Reshaping a nanobody against a DUF1801 protein

The surface this nanobody covers is a run of strands and neighbouring loops on a DUF1801 domain-containing protein from Xanthomonadaceae. The strands offer aromatic rings and acidic side chains, while the loops are rich in lysine. The structures and binding effects described here are all computed, so they may be mistaken.

Target: MKTPRQSAATTNSTAAETQPNLFAALRSLMIPYRSRLDVVHDEDDHFYANCRHLDAKGKAQFFGAVKVSGRKHVVHFMPVYDFPELLSDISPALKKRMQGKSCFNFDALDPALLQELQHLVEQGVARYENAGKL

Starting nanobody: QVQLVESGGGLVRPGGSLRLSCAASGSTISIYSMGWYRQAPGKQRELVARITSAGRTNYADSVKGRFTISRDNAKNAVYLQMNSLKPEDTAVYYCNAEGPPYEGLEYWGQGTQVTVSS

Folding the sequences together gives this model.
């Protein structure tokens, strides 16, 4: 049986366009609030936003970020740093994804954890609004 | 890596003006908070002006109304327009770049001398 080798074509795989994208899913947690934020960076692997208010030193109040780092997707969400009581009711599974006081690491799409994180983001935004930071 | 190079310093009489420039290279500064600091002999380095990535500004009280910070991300540069200069403004002026808080990166230039004297 003779099968000639086919030349590799320079084509983008369309499989990535039809699969759930973990970065996009994590970014979507913050997008509902973008009209009230200073979106500093918004690329395929990095979303970074500050609140519009400046702190007492004239620095922008950090809100959150989503960044791809190798296989990890890292979510930074500053409200849980400022208001750690927001973490009191999170599941053990979501707690295991935390690193430090405000960072959540993901390496796979987990709809239950994403929904839980969505609720946490909603609570954090409400607290920042109440504190006058958002 | 970001390298910062200041220019535009010099000797100027009281009441005069100078415009400092900070040219950045190595990476775009579009996501960085930028600032000008100054240090007079025997004194601690102090903030003069800061501008966020979104263009929001903050000034030391001693320079409000006289100094203006601006940025041009397309030219990868930051500027400090200094008007109505006083002898008290004499110092070495430093450009500063501060990256996203979760990266903890900060860069400084070598400084440019501003001398306000009769």

Numbering runs sequentially along each chain, not by an antibody scheme. Residues belong to the nanobody unless marked as the target's. Each mutant is built on and compared with the baseline, the best design so far.

We begin with serine in place of Thr28, arginine in place of Ser30 and proline in place of Ser53. The first two, in CDR1, have no steady contacts, and Ser53 in CDR2 grazes target Val40. The predicted loss is large. No reliable pose emerges, and such sparse original contacts don't explain why.

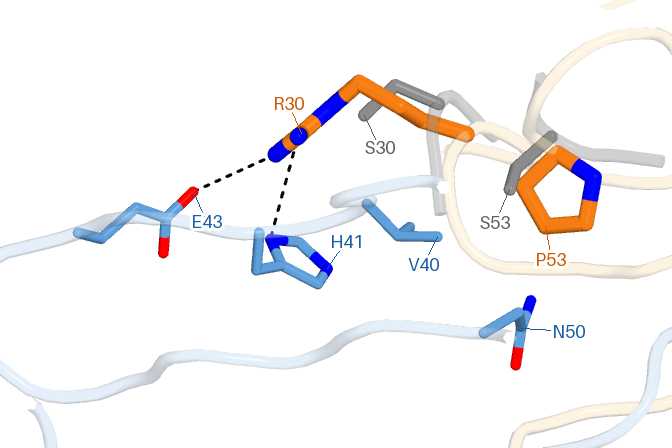
Pro53 and Arg30 with target Val40, His41, Glu43 and Asn50, showing old side chains in gray, new ones in orange and target residues in blue. Here and below, any dashes link polar atoms that lie close in one sampled model; the text counts only contacts that most of the models share.

The next mutant has glutamine in place of both Asn58 and Pro100, and tyrosine in place of Glu103. These respectively touch target Gly58, rest on target Tyr48 and form a salt bridge with target Lys67. It is far less likely to bind, by the model, and finds no convincing pose. Losing a charge pair or proline's stiffness in CDR3 could contribute.

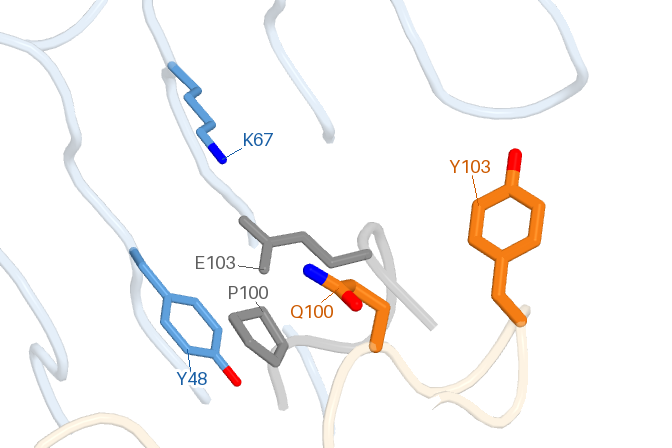
Tyr103 and Gln100 laid onto the earlier pose, with target Tyr48 and Lys67.

Leucine in place of Ile31 changes a side chain lying against target Val40 and His41. This is predicted to be very harmful, leaving the pose uncertain. The two residues are the same size, so the spot may prefer a side chain that branches next to the backbone, as isoleucine does.

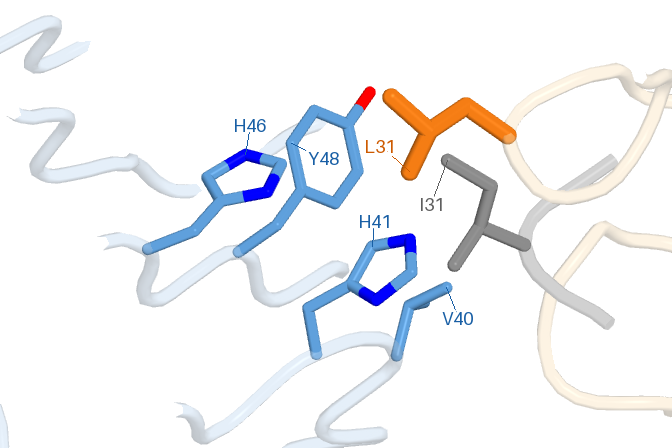
Leu31 with target Val40, His41, His46 and Tyr48.

In CDR2, we try methionine in place of Ser53 and tyrosine in place of both Ala54 and Arg56. Ser53 skims target Val40 and Ala54 touches target Asp38, while Arg56 forms a salt bridge with that aspartate and lies along target Arg52 and Leu54. The predicted effect is strongly negative, with no dependable pose. Added bulk and the missing positive charge are both plausible causes.

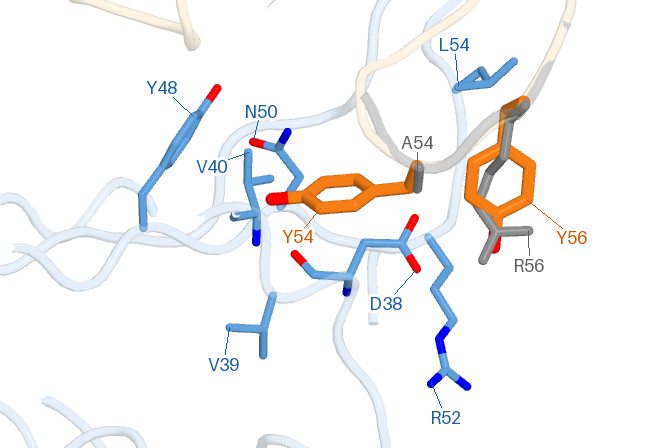
Tyr54 and Tyr56 laid onto the earlier pose, with target Asp38, Val40, Arg52 and Leu54.

Another mutant combines arginine in place of Ser30, threonine in place of Ile31 and valine in place of Ala54. Ser30 has no regular partner, Ile31 meets target Val40 and His41, and Ala54 meets target Asp38. The predicted gain is large, and this becomes the baseline. Arg30 forms a salt bridge with target Glu43, and Val54 stays against the aspartate. Thr31 keeps isoleucine's branching and contacts while adding a hydrogen bond to target His41. The new polar pairings may help, though no substitution can take sole credit.

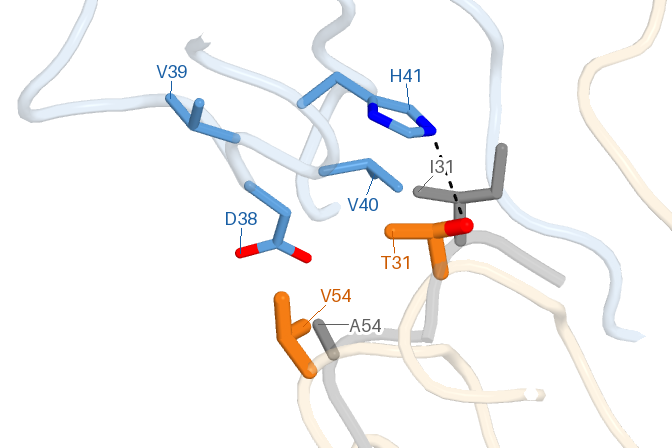
Thr31 and Val54 with target Asp38, Val39, Val40 and His41.

Next come glutamine in place of Thr52, alanine in place of Ser53 and valine in place of Pro101. Thr52 brushes target Leu54 and Ala60, Ser53 brushes target Val40, and Pro101 sits against target Tyr48 and Phe62. The combination is predicted to be harmful. Gln52 and Ala53 touch only lightly, and Val101 keeps the phenylalanine contact and makes a backbone hydrogen bond to the tyrosine. New contacts form around target Lys57 and Gly58, but perhaps cannot offset Glu98 losing its salt bridge with target Lys59.

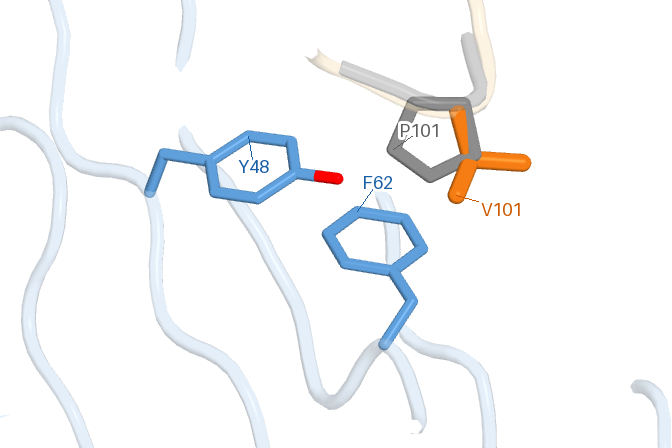
Val101 with target Tyr48 and Phe62.

Now take serine in place of both Arg50 and Asn58, with alanine in place of Tyr102. Arg50 lies along target Lys59 and hydrogen-bonds to the backbone of target Lys57, while Asn58 touches target Leu54 and Gly58. Tyr102 hydrogen-bonds to target His46 and nestles among target Tyr48, Phe62, Ala65 and His76. A large predicted loss follows, and the model cannot settle on a pose. Emptying that aromatic pocket is a likely contributor.

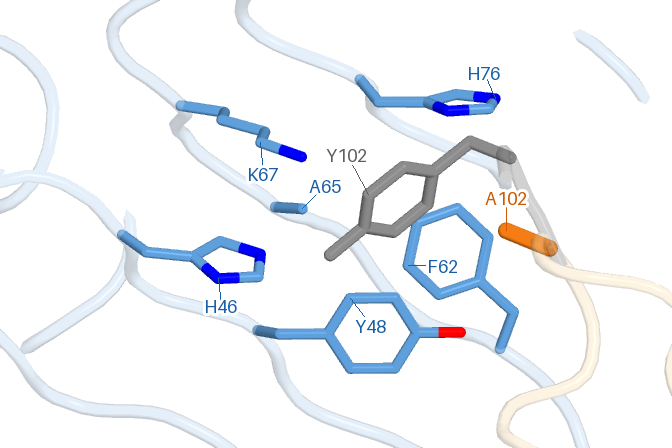
Ala102 with target His46, Tyr48, Phe62, Ala65, Lys67 and His76.

Tyrosine in place of both Arg50 and Arg56 comes with asparagine in place of Thr52. The arginines engage the target's Lys57 backbone and Asp38 respectively, and Thr52 makes only glancing contact. Binding is much less likely, by the model, and no trustworthy pose appears. Tyrosine probably cannot reproduce the arginines' flexible reach and charge.

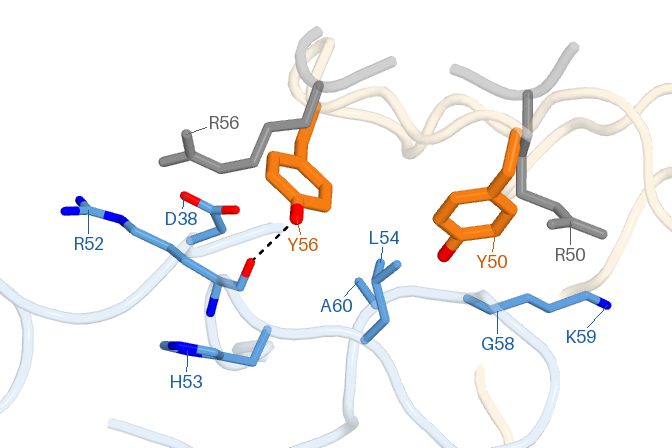
Tyr50 and Tyr56 with target Asp38, Arg52, Leu54, Gly58 and Lys59.

The following mutant carries phenylalanine in place of Val54, serine in place of Pro101 and aspartate in place of Glu103. The originals contact target Asp38, target Tyr48 and Phe62, and target Lys67, respectively. The predicted effect is sharply negative, without a clear pose. Crowding at 54, a looser CDR3 or a shorter acid could each be responsible.

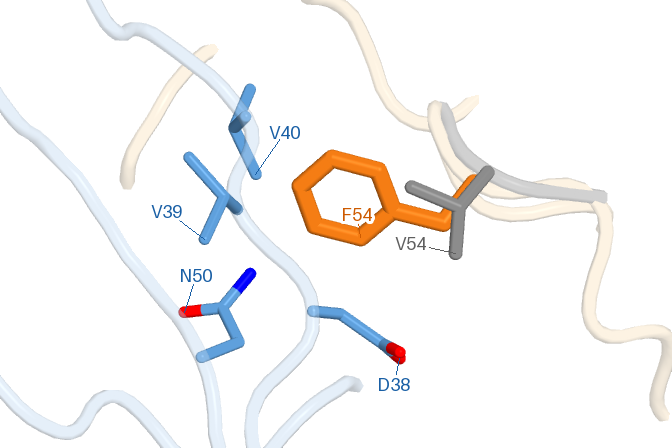
Phe54 laid onto the earlier pose, with target Asp38, Val39, Val40 and Asn50.

Leucine in place of Pro100 alters a residue resting on target Tyr48. It is predicted to be very harmful. Leu100 keeps that contact and also reaches target His41, so the contacts don't explain the result. Leucine may hold the loop's shape less well than proline.

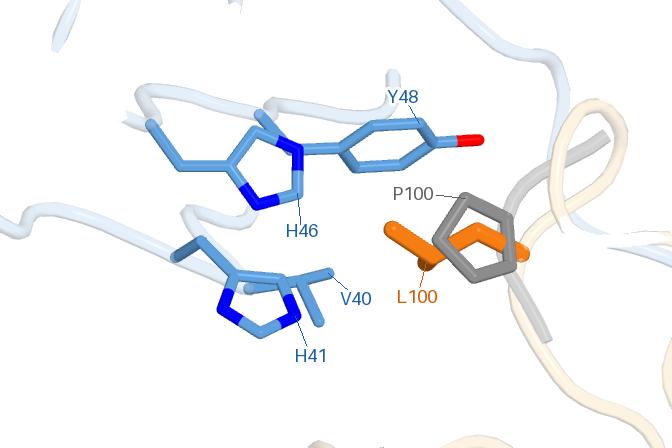
Leu100 with target Val40, His41, His46 and Tyr48.

Alanine in place of Asn58 trims a side chain that meets target Leu54 and Gly58. This is predicted to be helpful and joins the baseline. Ala58 scarcely touches either, but framework Leu47 now reaches target Lys57, Glu98 lies against target Lys59, and Arg50's charge no longer sits close to that lysine's. A small nonpolar side chain may let the target's loop settle more comfortably.

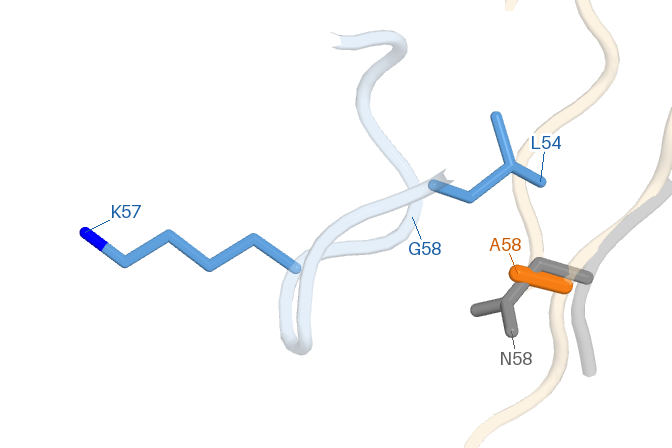
Ala58 with target Leu54, Lys57 and Gly58.

We then try isoleucine in place of Thr31, glycine in place of Val54 and tyrosine in place of Pro101. Thr31 touches target Val40 and hydrogen-bonds to target His41, Val54 touches target Asp38, and Pro101 meets target Tyr48 and Phe62. The result is a large predicted loss. Tyr101 reaches target Met78 and makes a backbone hydrogen bond to target Tyr48. However, Ile31 lacks threonine's hydrogen bond, Gly54 has no steady contact and Glu103 loses its salt bridge, which together may outweigh those additions.

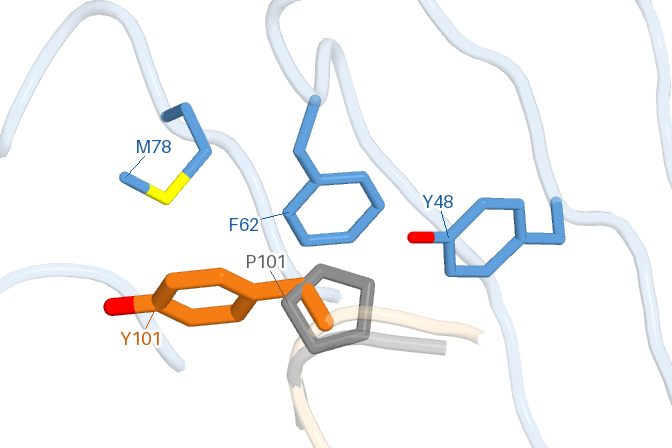
Tyr101 with target Tyr48, Phe62 and Met78.

Glycine in place of Arg56 removes the side chain that pairs with target Asp38 and runs beside target Arg52. The mutant is far less likely to bind, by the model, and has no reliable pose. The salt bridge and packing seem to be worth more than any repulsion between the arginines, though glycine may also loosen CDR2.

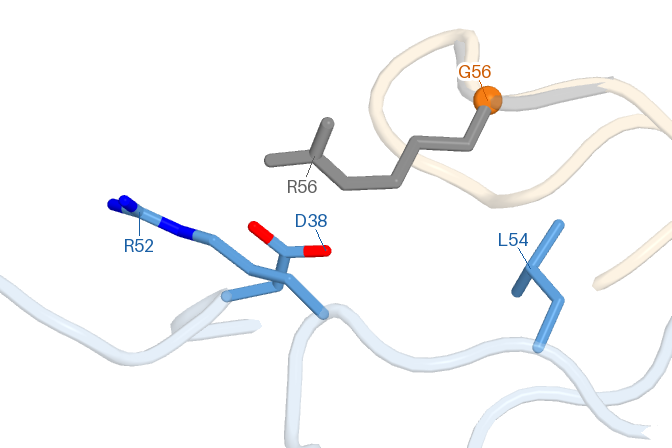
Gly56 laid onto the earlier pose, with target Asp38, Arg52 and Leu54.

Consider serine in place of Thr28, proline in place of Ser53 and isoleucine in place of Pro100. Thr28 has no lasting contact, Ser53 grazes target Val40, and Pro100 rests on target Tyr48. The predicted effect is positive, and all three enter the baseline. Ser28 stays free, Pro53 presses against the valine, Ile100 spans target His41 and Tyr48, and Thr52 closes on target Leu54. This packing may compensate for losing Thr31's hydrogen bond and Glu103's salt bridge. Context seems to matter, since Ser28, Arg30 and Pro53 fare badly together on the starting design. Leucine at 100 touches the same residues as isoleucine, so any difference between them may lie in branching.

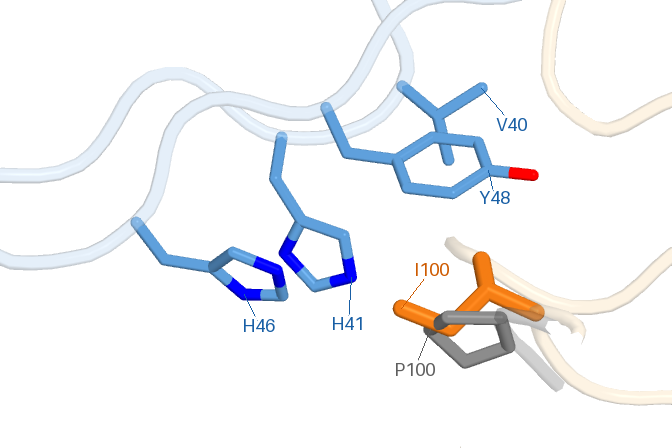
Ile100 with target Val40, His41, His46 and Tyr48.

Aspartate in place of Tyr102 swaps the ring held among target His46, Tyr48, Phe62, Ala65, Lys67 and His76. The predicted loss is large. The pose shifts, with Asp102 hydrogen-bonding to target His76 and Ser102, and Thr31 leaving its usual partners. A short, charged side chain is probably a poor filler for this largely aromatic pocket.

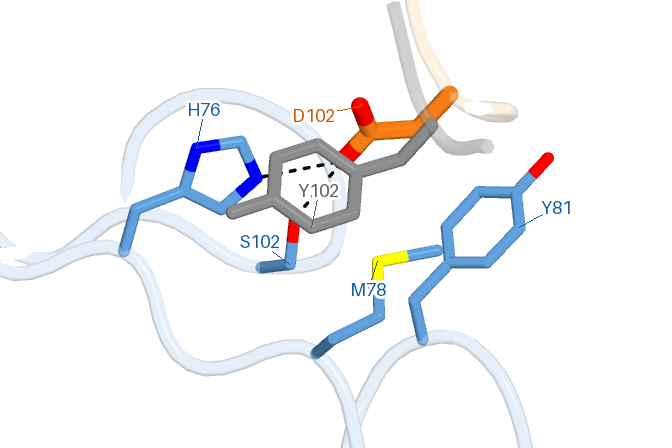
Asp102 with target His76, Met78, Tyr81 and Ser102, with the old binder laid onto the new pose.

Tryptophan in place of Pro101 changes the residue against target Tyr48 and Phe62. It is predicted to be harmless but no real gain, so proline stays. Trp101 touches target Phe62 and Met78 and makes a backbone hydrogen bond to the tyrosine, while Thr52 loses its packing on target Leu54. There appears to be room for a large ring here.

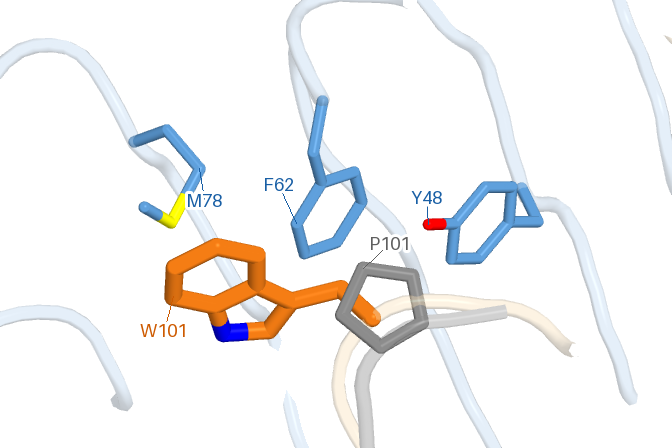
Trp101 with target Tyr48, Phe62 and Met78.

Isoleucine in place of Thr31, alanine in place of Val54 and proline in place of Ile100 restore three starting residues. The outgoing side chains touch target Val40 and His41, target Asp38, and target His41 and Tyr48, respectively. The predicted effect is negative. Ile31 and Ala54 keep those partners, but Pro100 no longer reaches the histidine, and Arg30 trades its salt bridge for hydrogen bonds to target Val40's backbone and His41. Either change could contribute.

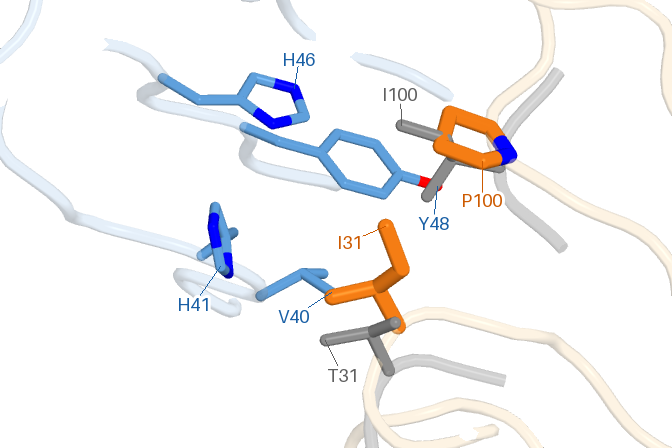
Ile31 and Pro100 with target Val40, His41, His46 and Tyr48.

The best design overall carries Ser28, Arg30, Thr31, Pro53, Val54, Ala58 and Ile100. By the model, it has a well-defined interface and is far more likely to bind than the starting nanobody.

Final nanobody: QVQLVESGGGLVRPGGSLRLSCAASGSSIRTYSMGWYRQAPGKQRELVARITPVGRTAYADSVKGRFTISRDNAKNAVYLQMNSLKPEDTAVYYCNAEGIPYEGLEYWGQGTQVTVSS

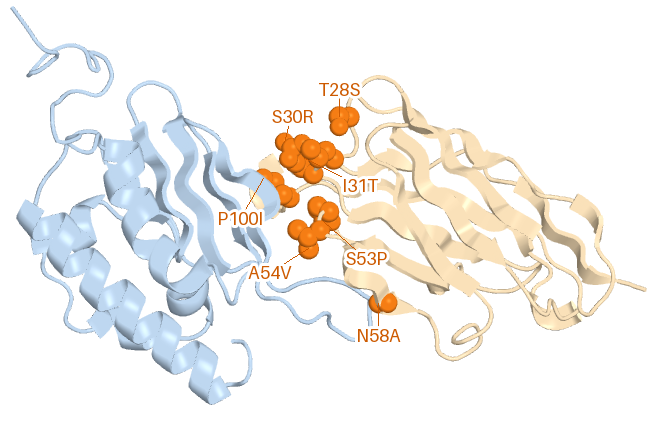
The final complex, with the target pale blue, the nanobody pale orange and the side chains that differ from the start as orange spheres.

Against this target, the predictions favor tyrosine at 102, filling the pocket around target His46, Tyr48 and Phe62, and arginine at 56, paired with target Asp38. Single substitutions support both, as they do alanine over asparagine at 58. Proline or tryptophan suits 101.

With less certainty, because these residues change only in groups or not at all, the predictions favor Arg30 opposite target Glu43, Glu98 opposite target Lys59, and Arg50 hydrogen-bonded to the backbone of the target's lysine-rich loop. Compact or branched side chains appear to suit the target's strand from Asp38 to His41: threonine at 31, proline at 53, valine at 54 and isoleucine at 100.

The predictions argue against leucine at 31 or 100, glycine at 56 and aspartate at 102, and more tentatively against glycine or an aromatic ring at 54.